Designing a minibinder against a DUF3862 domain-containing protein

The target is a DUF3862 domain-containing protein from Gammaproteobacteria.

Target sequence: MFKKVTLTLCIATLTVLAGCNKLTEDNYSKLKMGMERKEVERIFGSPKECQSAFKATNCSWQEGDATLQVQFVESKVLSYFGNKIK

Starting binder sequence: DKKHLRILLNFLKNIYQGYLQNMSAKEVIESIRYLLEVLDDEDTVFRAAAERLIEIIEENDKKRKAGKRSLGVLDDDDEDDEDFDILFEILEDQ

Folding the sequences together gives this model.
């Protein structure tokens, strides 16, 4: 029964990134129009969900209450917005 | 058919949210025009919605520049967002 010890809630930060919370202000500030989708996914990881119509794709990321939505056309960022990022 | 239109109209709504949060009027208008070029003009309802959104954004940009020193933003522009939502509803009812 190692759940609590192995949960690394020790705050040792040894795998704090294992929580995979990449919806941070620092990462959000890296977004730019024209950015390639592959680079967005490098920063934020795989999106939770994507919807496409023709060459327009909207992808979303979520971590707790924080969300990020990025609008792509031809695999490049067209716009983006976040909610409760931090 | 209707599925694609609904997805595209939601896409426009999301672009508007990006404008409200972090994009300049110039950037968003250029983005919408590029989108219209890429998607072709198979859907006149979508094109009309996109062009109306551009008009709303241009009007908001003029108001911001004209009222910059007056802090006219005190109203928070909830009513301007309402104009876009009304347009969106009208287009869905077709």

Every structure and outcome here comes from a computational prediction, not from a measurement.

Step 1. We begin by giving the binder methionine in place of Gly18 and isoleucine in place of Gln21. By the score, this is far inferior to the starting design, our incumbent. Gln21 hydrogen-bonds to the target's Tyr28 and Gly82 backbone; isoleucine keeps only its packing on the target's Phe81. Met18 reaches the target's Ser79, while binder Asn22 loses its hold on target Tyr28 and Tyr80. The lost hydrogen bonds are a likely cost.

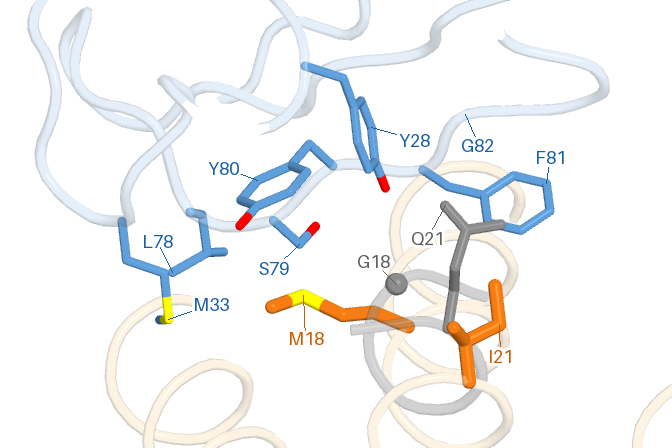
Met18 and Ile21 near target Tyr28, Ser79 and Phe81, with old side chains gray, new ones orange and target residues blue. Throughout, dashed lines are the polar contacts of just the one model drawn; a bond that most other predictions lack is treated as absent in the text.

Step 2. Next come proline in place of Asp40 and glutamate in place of Leu74, both in binder loops. The result is about level with the incumbent, which stays. Pro40 gains a contact with the target's Phe54, but binder Val38 lets go of target Lys55 and Glu74, so gain and loss may cancel. Binder position 74 makes no lasting contact either way.

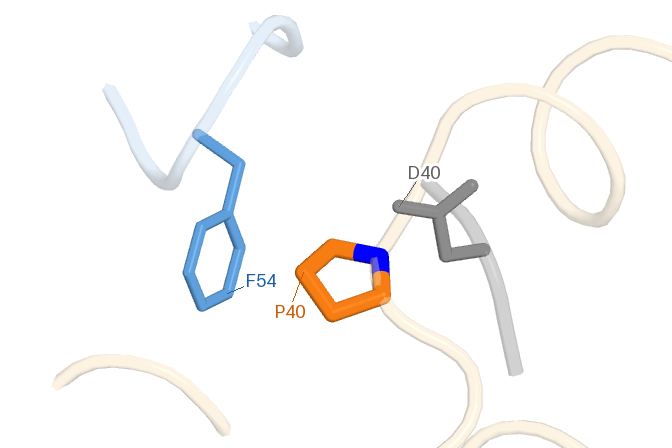
Proline in place of Asp40, with the target's Phe54.

Step 3. With methionine in place of Ile7, threonine in place of Asn22 and tryptophan in place of Glu27, the design scores as inferior. Trp27 adds contacts, including a hydrogen bond to the target's Leu78 backbone. However, Met7 loses the target's Ser52, and Thr22 forms neither of asparagine's hydrogen bonds to target Tyr28 and the Tyr80 backbone. Those losses may outweigh the larger ring's gains.

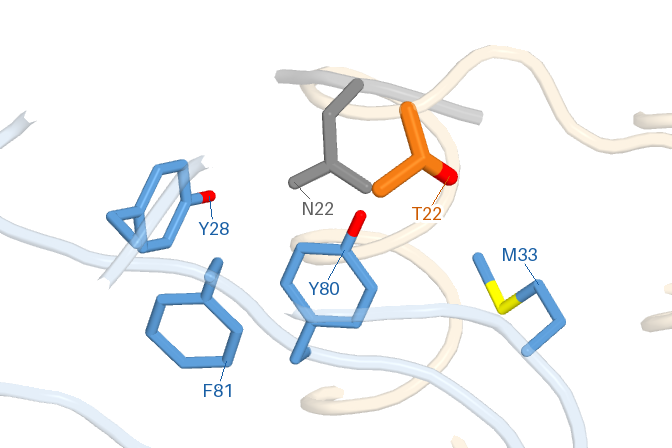
Threonine in place of Asn22, with target Tyr28, Met33 and Tyr80.

Step 4. Now we try tryptophan in place of Phe11, alanine in place of Ser31 and arginine in place of Leu35. This is far inferior, and the model cannot place the binder reliably. In the incumbent, Phe11 on the first helix lies across the target's Ala56, Thr57, Asn58, Gln71 and Val73. A larger ring may not fit, or Arg35 may bring charge to a nonpolar patch; we cannot tell which replacement matters.

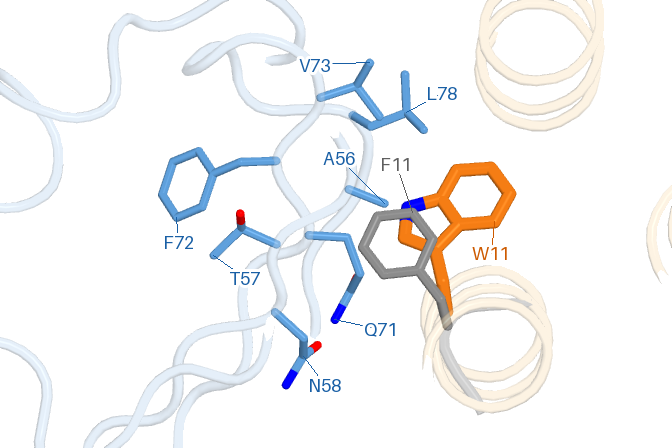
Tryptophan in place of Phe11, overlaid on the earlier pose near target Ala56, Gln71 and Val73.

Step 5. Glutamate in place of Phe11, with threonine in place of Val38, is far inferior by the score, again with no dependable pose. Val38 normally rests against the target's Lys55, Val73 and Glu74. Both replacements make packing side chains more polar, and burying a charge where the phenyl ring sat is probably costly.

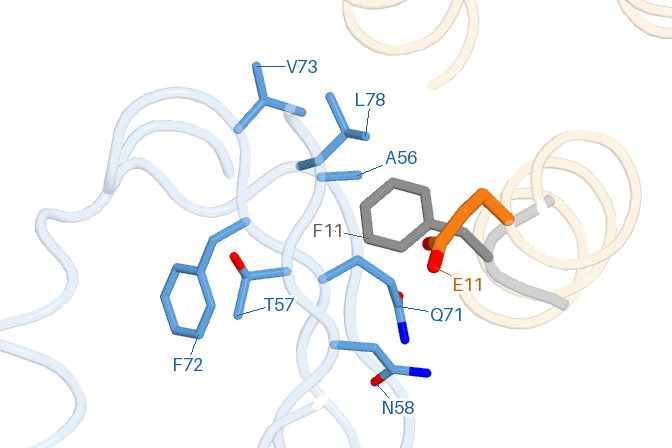
Glutamate in place of Phe11, with target Ala56, Asn58 and Val73.

Step 6. We put threonine in place of Asn14, and isoleucine in place of both Glu27 and Ser31. The score rates this far inferior, and the binding geometry is uncertain. The incumbent's Asn14 hydrogen-bonds to target Asn58, its Glu27 touches target Met33, and its Ser31 sits against target Leu78. Threonine may fall short of its partner, and isoleucine may crowd position 31.

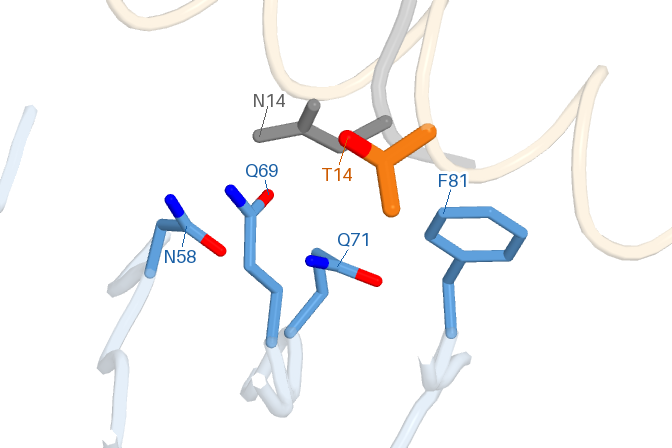
Threonine in place of Asn14, with target Asn58, Gln71 and Phe81.

Step 7. Take methionine in place of Gly18 and tryptophan in place of Tyr34: the design is far inferior, with no trustworthy placement. Tyr34, on the second helix, packs against the target's Val73 and hydrogen-bonds to its Glu74. Tryptophan lacks that hydroxyl, while methionine adds bulk where glycine just grazes target Tyr80 and Phe81. Either could disturb the fit.

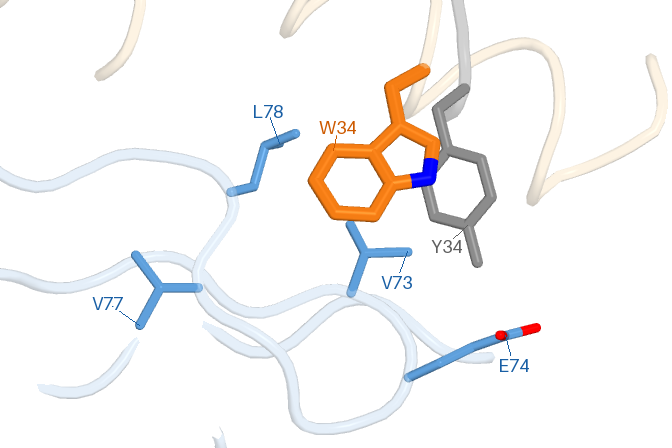
Tryptophan in place of Tyr34, with target Val73 and Glu74.

Step 8. Glutamine in place of Asn14 and valine in place of Gln21 give an inferior score. Both still touch the target's Phe81, but position 14 loses its hydrogen bond to target Asn58, and position 21 loses those to target Tyr28 and Gly82. Glutamine offers the same amide as asparagine, so reach appears to matter as well as chemistry.

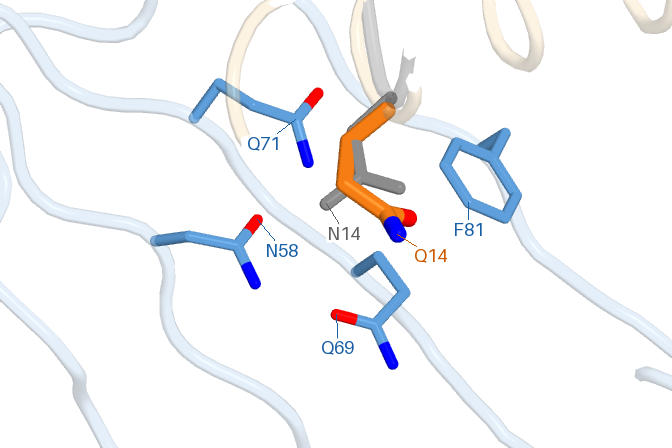
Glutamine in place of Asn14, with target Asn58, Gln71 and Phe81.

Step 9. Here we have alanine in place of Ser31 and glutamate in place of Ile86. The pair is superior by the score and becomes the incumbent. Ala31 gives up serine's hydrogen bond to the target's Leu78 backbone but still packs on that residue, and binder Ile15 now joins it. A small, helix-favoring side chain may suit this spot. Position 86 has no stable target contact before or after, yet could contribute through the binder's fold.

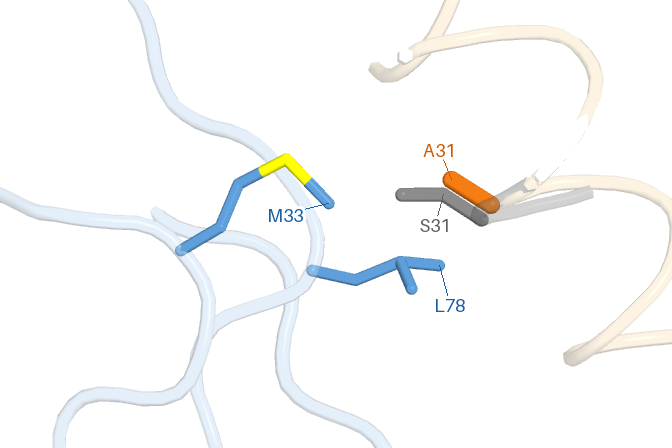
Alanine in place of Ser31, with target Met33 and Leu78.

Step 10. Isoleucine in place of Phe11, lysine in place of Gln17 and phenylalanine in place of Leu35 prove inferior to the new incumbent. Lys17 keeps the contact with target Phe81, and Phe35 presses on target Ala56, Val73 and Leu78, which leucine only brushes. Ile11, though, no longer reaches target Asn58 or Val73, suggesting that nonpolar character alone cannot replace the broad ring.

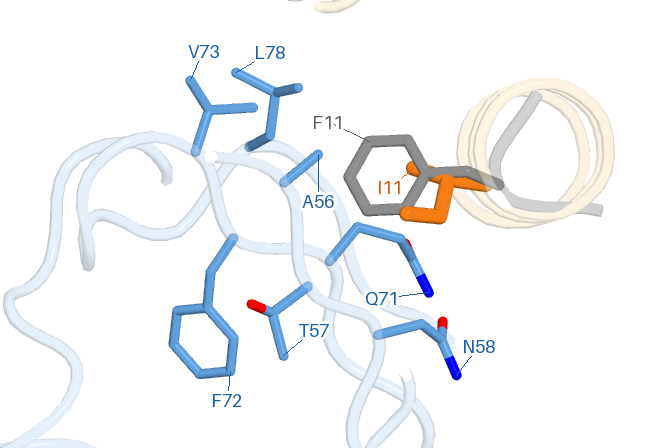
Isoleucine in place of Phe11, with target Asn58, Gln71 and Val73.

Step 11. We introduce glutamate in place of His4, proline in place of Asp40 and alanine in place of Val45. The score is inferior. His4 covers the target's Ala53 and Phe54, whereas glutamate touches only Phe54. Pro40 repeats the exchange of step 2, and position 45 stays off the interface. Since that exchange came out level before, suspicion falls on the lost histidine ring or a change in the fold around Ala45.

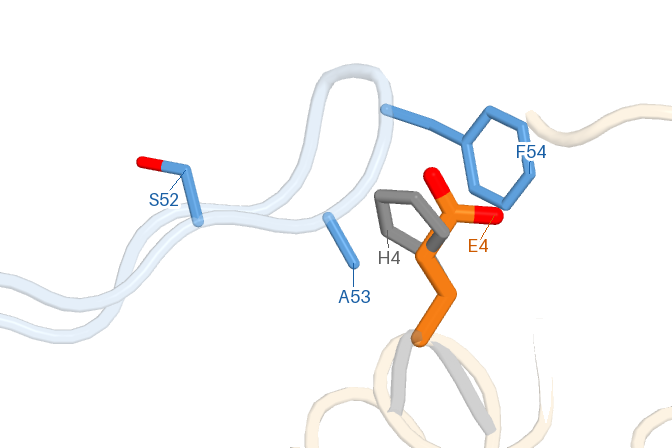
Glutamate in place of His4, with target Ala53 and Phe54.

Step 12. Valine in place of Gly18, arginine in place of Gln21 and isoleucine in place of Leu39 leave the design far inferior. Val18 meets the target's Ser79, Tyr80 and Phe81, and Arg21 trades glutamine's hydrogen bonds for one to target Asn83. Ile39 hardly engages. Binder Asn22 loses its contacts, as in step 1 but not step 8, which kept Gly18. A side chain at position 18 may therefore push the following loop away.

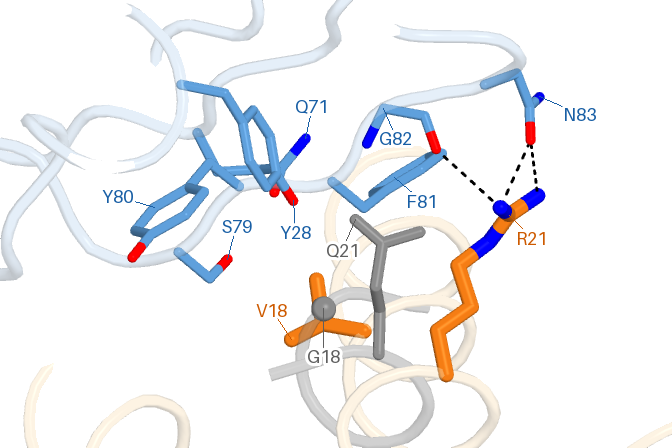
Valine in place of Gly18 and arginine in place of Gln21, with target Tyr28, Tyr80, Phe81 and Asn83.

Step 13. The binder receives tyrosine in place of Leu8, threonine in place of Gln17 and tryptophan in place of Leu39, and scores as far inferior. Tyr8 adds a hydrogen bond to the target's Ala53 backbone, Trp39 leans on target Phe54, and Thr17 retains target Phe81. Meanwhile binder Phe11 loses target Gln71 and Val73. The two large rings may shift the first helix out of position.

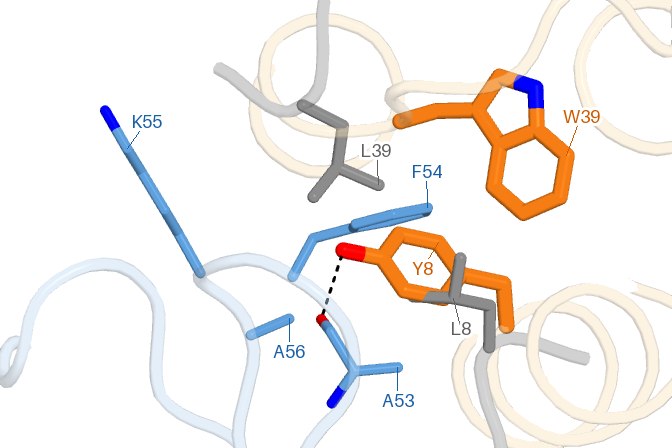
Tyrosine in place of Leu8 and tryptophan in place of Leu39, with target Ala53, Phe54 and Ala56.

Step 14. With glutamine in place of Met23, phenylalanine in place of Leu35 and methionine in place of Leu39, the score is far inferior. Gln23 gains hydrogen bonds to the target's Ser79 and Leu78 backbone but leaves its Met33. Phe35 packs as before, and Met39 meets target Phe54. Binder Ile15 slips off target Leu78, which hints at crowding, though the contacts do not explain so large a drop.

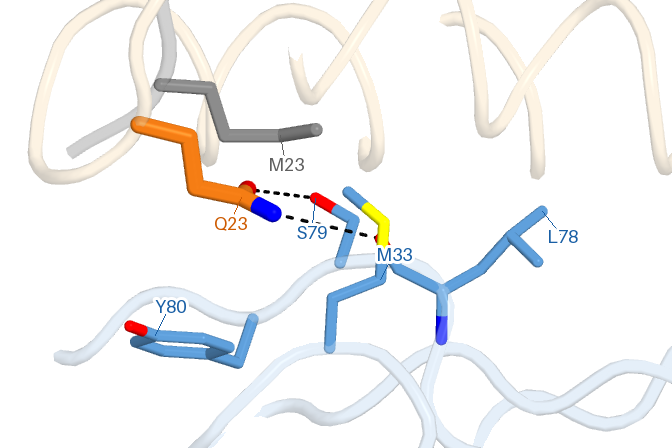
Glutamine in place of Met23, with target Met33, Leu78 and Ser79.

Step 15. Histidine in place of Asn14 and aspartate in place of Asn22 come out far inferior. The incumbent's Asn14 hydrogen-bonds to both Asn58 and Gln69 of the target; histidine keeps only the first bond. Asp22 holds target Tyr28 but loses Tyr80, plausibly because a carboxylate cannot donate a hydrogen bond to the backbone as an amide can.

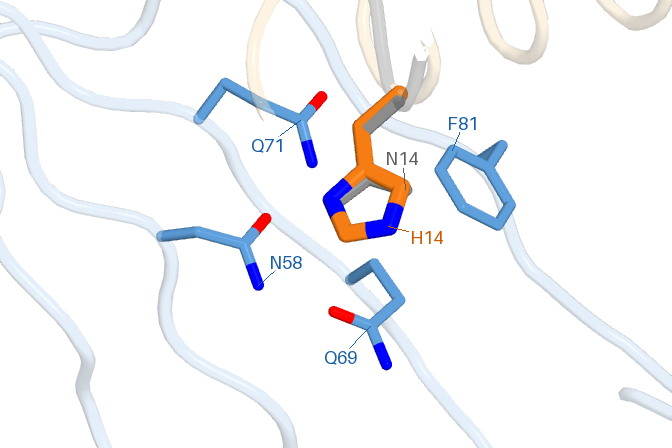
Histidine in place of Asn14, with target Asn58 and Gln69.

Step 16. We combine glutamate in place of Gln21, proline in place of Ala31 and tyrosine in place of Leu35, for a far inferior score. Glu21 loses both hydrogen bonds and scarcely meets the target. Pro31 and Tyr35 both contact target Leu78, but binder Tyr34 stops packing on target Val73. Proline may distort the second helix, and tyrosine may overfill the space beside it.

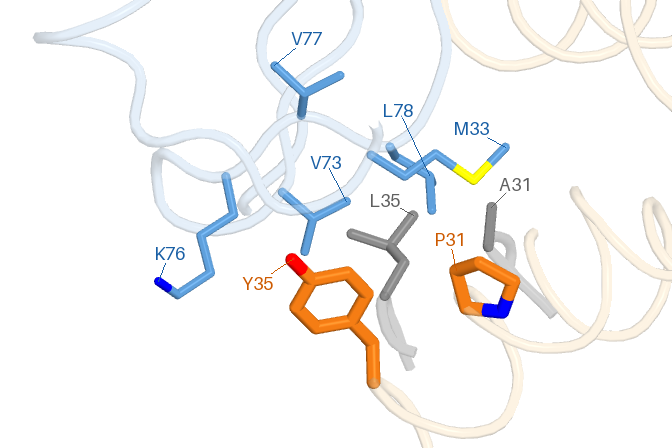
Tyrosine in place of Leu35 and proline in place of Ala31, with the old binder overlaid on the new pose near target Met33, Val73 and Leu78.

Step 17. Leucine in place of Glu30, proline in place of Asp41 and arginine in place of Lys62 are together superior by the score, and all three pass into the incumbent. None of these positions touches the target consistently, before or after, so contacts offer no explanation. Leucine in a helix and proline in a loop might steady the binder's own structure.

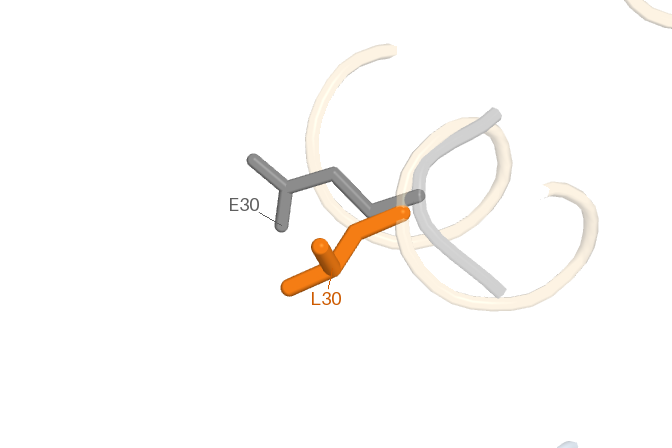
Leucine in place of Glu30, with no target residue near enough to draw.

Step 18. Leucine in place of Ile7, with phenylalanine in place of Leu35, is far inferior to that incumbent. Leu7 keeps the target's Ala53 but loses Ser52, as methionine did, so isoleucine's branching may matter. Phe35 packs on target Ala56 and Val73, while binder Ile15 again leaves target Leu78. The ring may be displacing its neighbor.

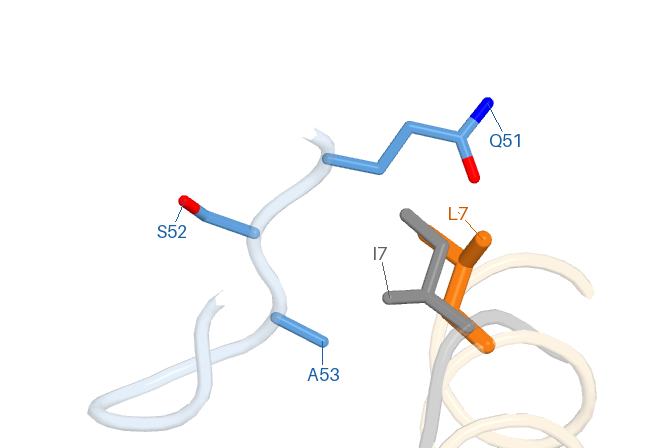
Leucine in place of Ile7, with target Ser52 and Ala53.

The best design is thus the one from step 17, carrying Leu30, Ala31, Pro41, Arg62 and Glu86. It is far superior to the start by the score, and its interface is predicted with confidence.

Final binder sequence: DKKHLRILLNFLKNIYQGYLQNMSAKEVILAIRYLLEVLDPEDTVFRAAAERLIEIIEENDRKRKAGKRSLGVLDDDDEDDEDFDELFEILEDQ

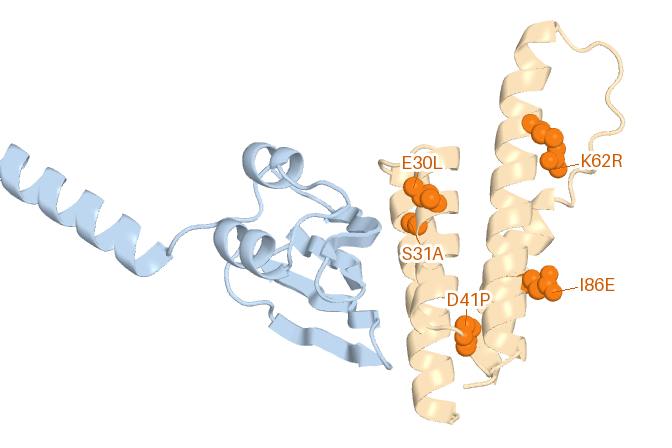
The final complex, with the target pale blue, the binder pale orange and the side chains changed from the start as orange spheres.

What does this target want? Replacements came in groups, so these preferences are inferences. The predictions favor phenylalanine at binder position 11, spread over the target's strands, with His4, Ile7 and Leu8 covering the target's stretch from Ser52 to Phe54. They favor neutral amides of the right length: Asn14 for target Asn58 and Gln69, Gln21 for target Tyr28 and Gly82, and Asn22 for target Tyr28 and Tyr80. Binder Ile15 and a small Ala31 suit target Leu78, while binder Tyr34 and Val38 suit target Val73 and Glu74.

The predictions argue against adding a side chain at binder position 18, against rings or charge at position 35, and against trading away the three amides. Extra contacts from larger side chains repeatedly accompany inferior scores, so the favored design keeps its close fit and makes most of its changes off the contact surface.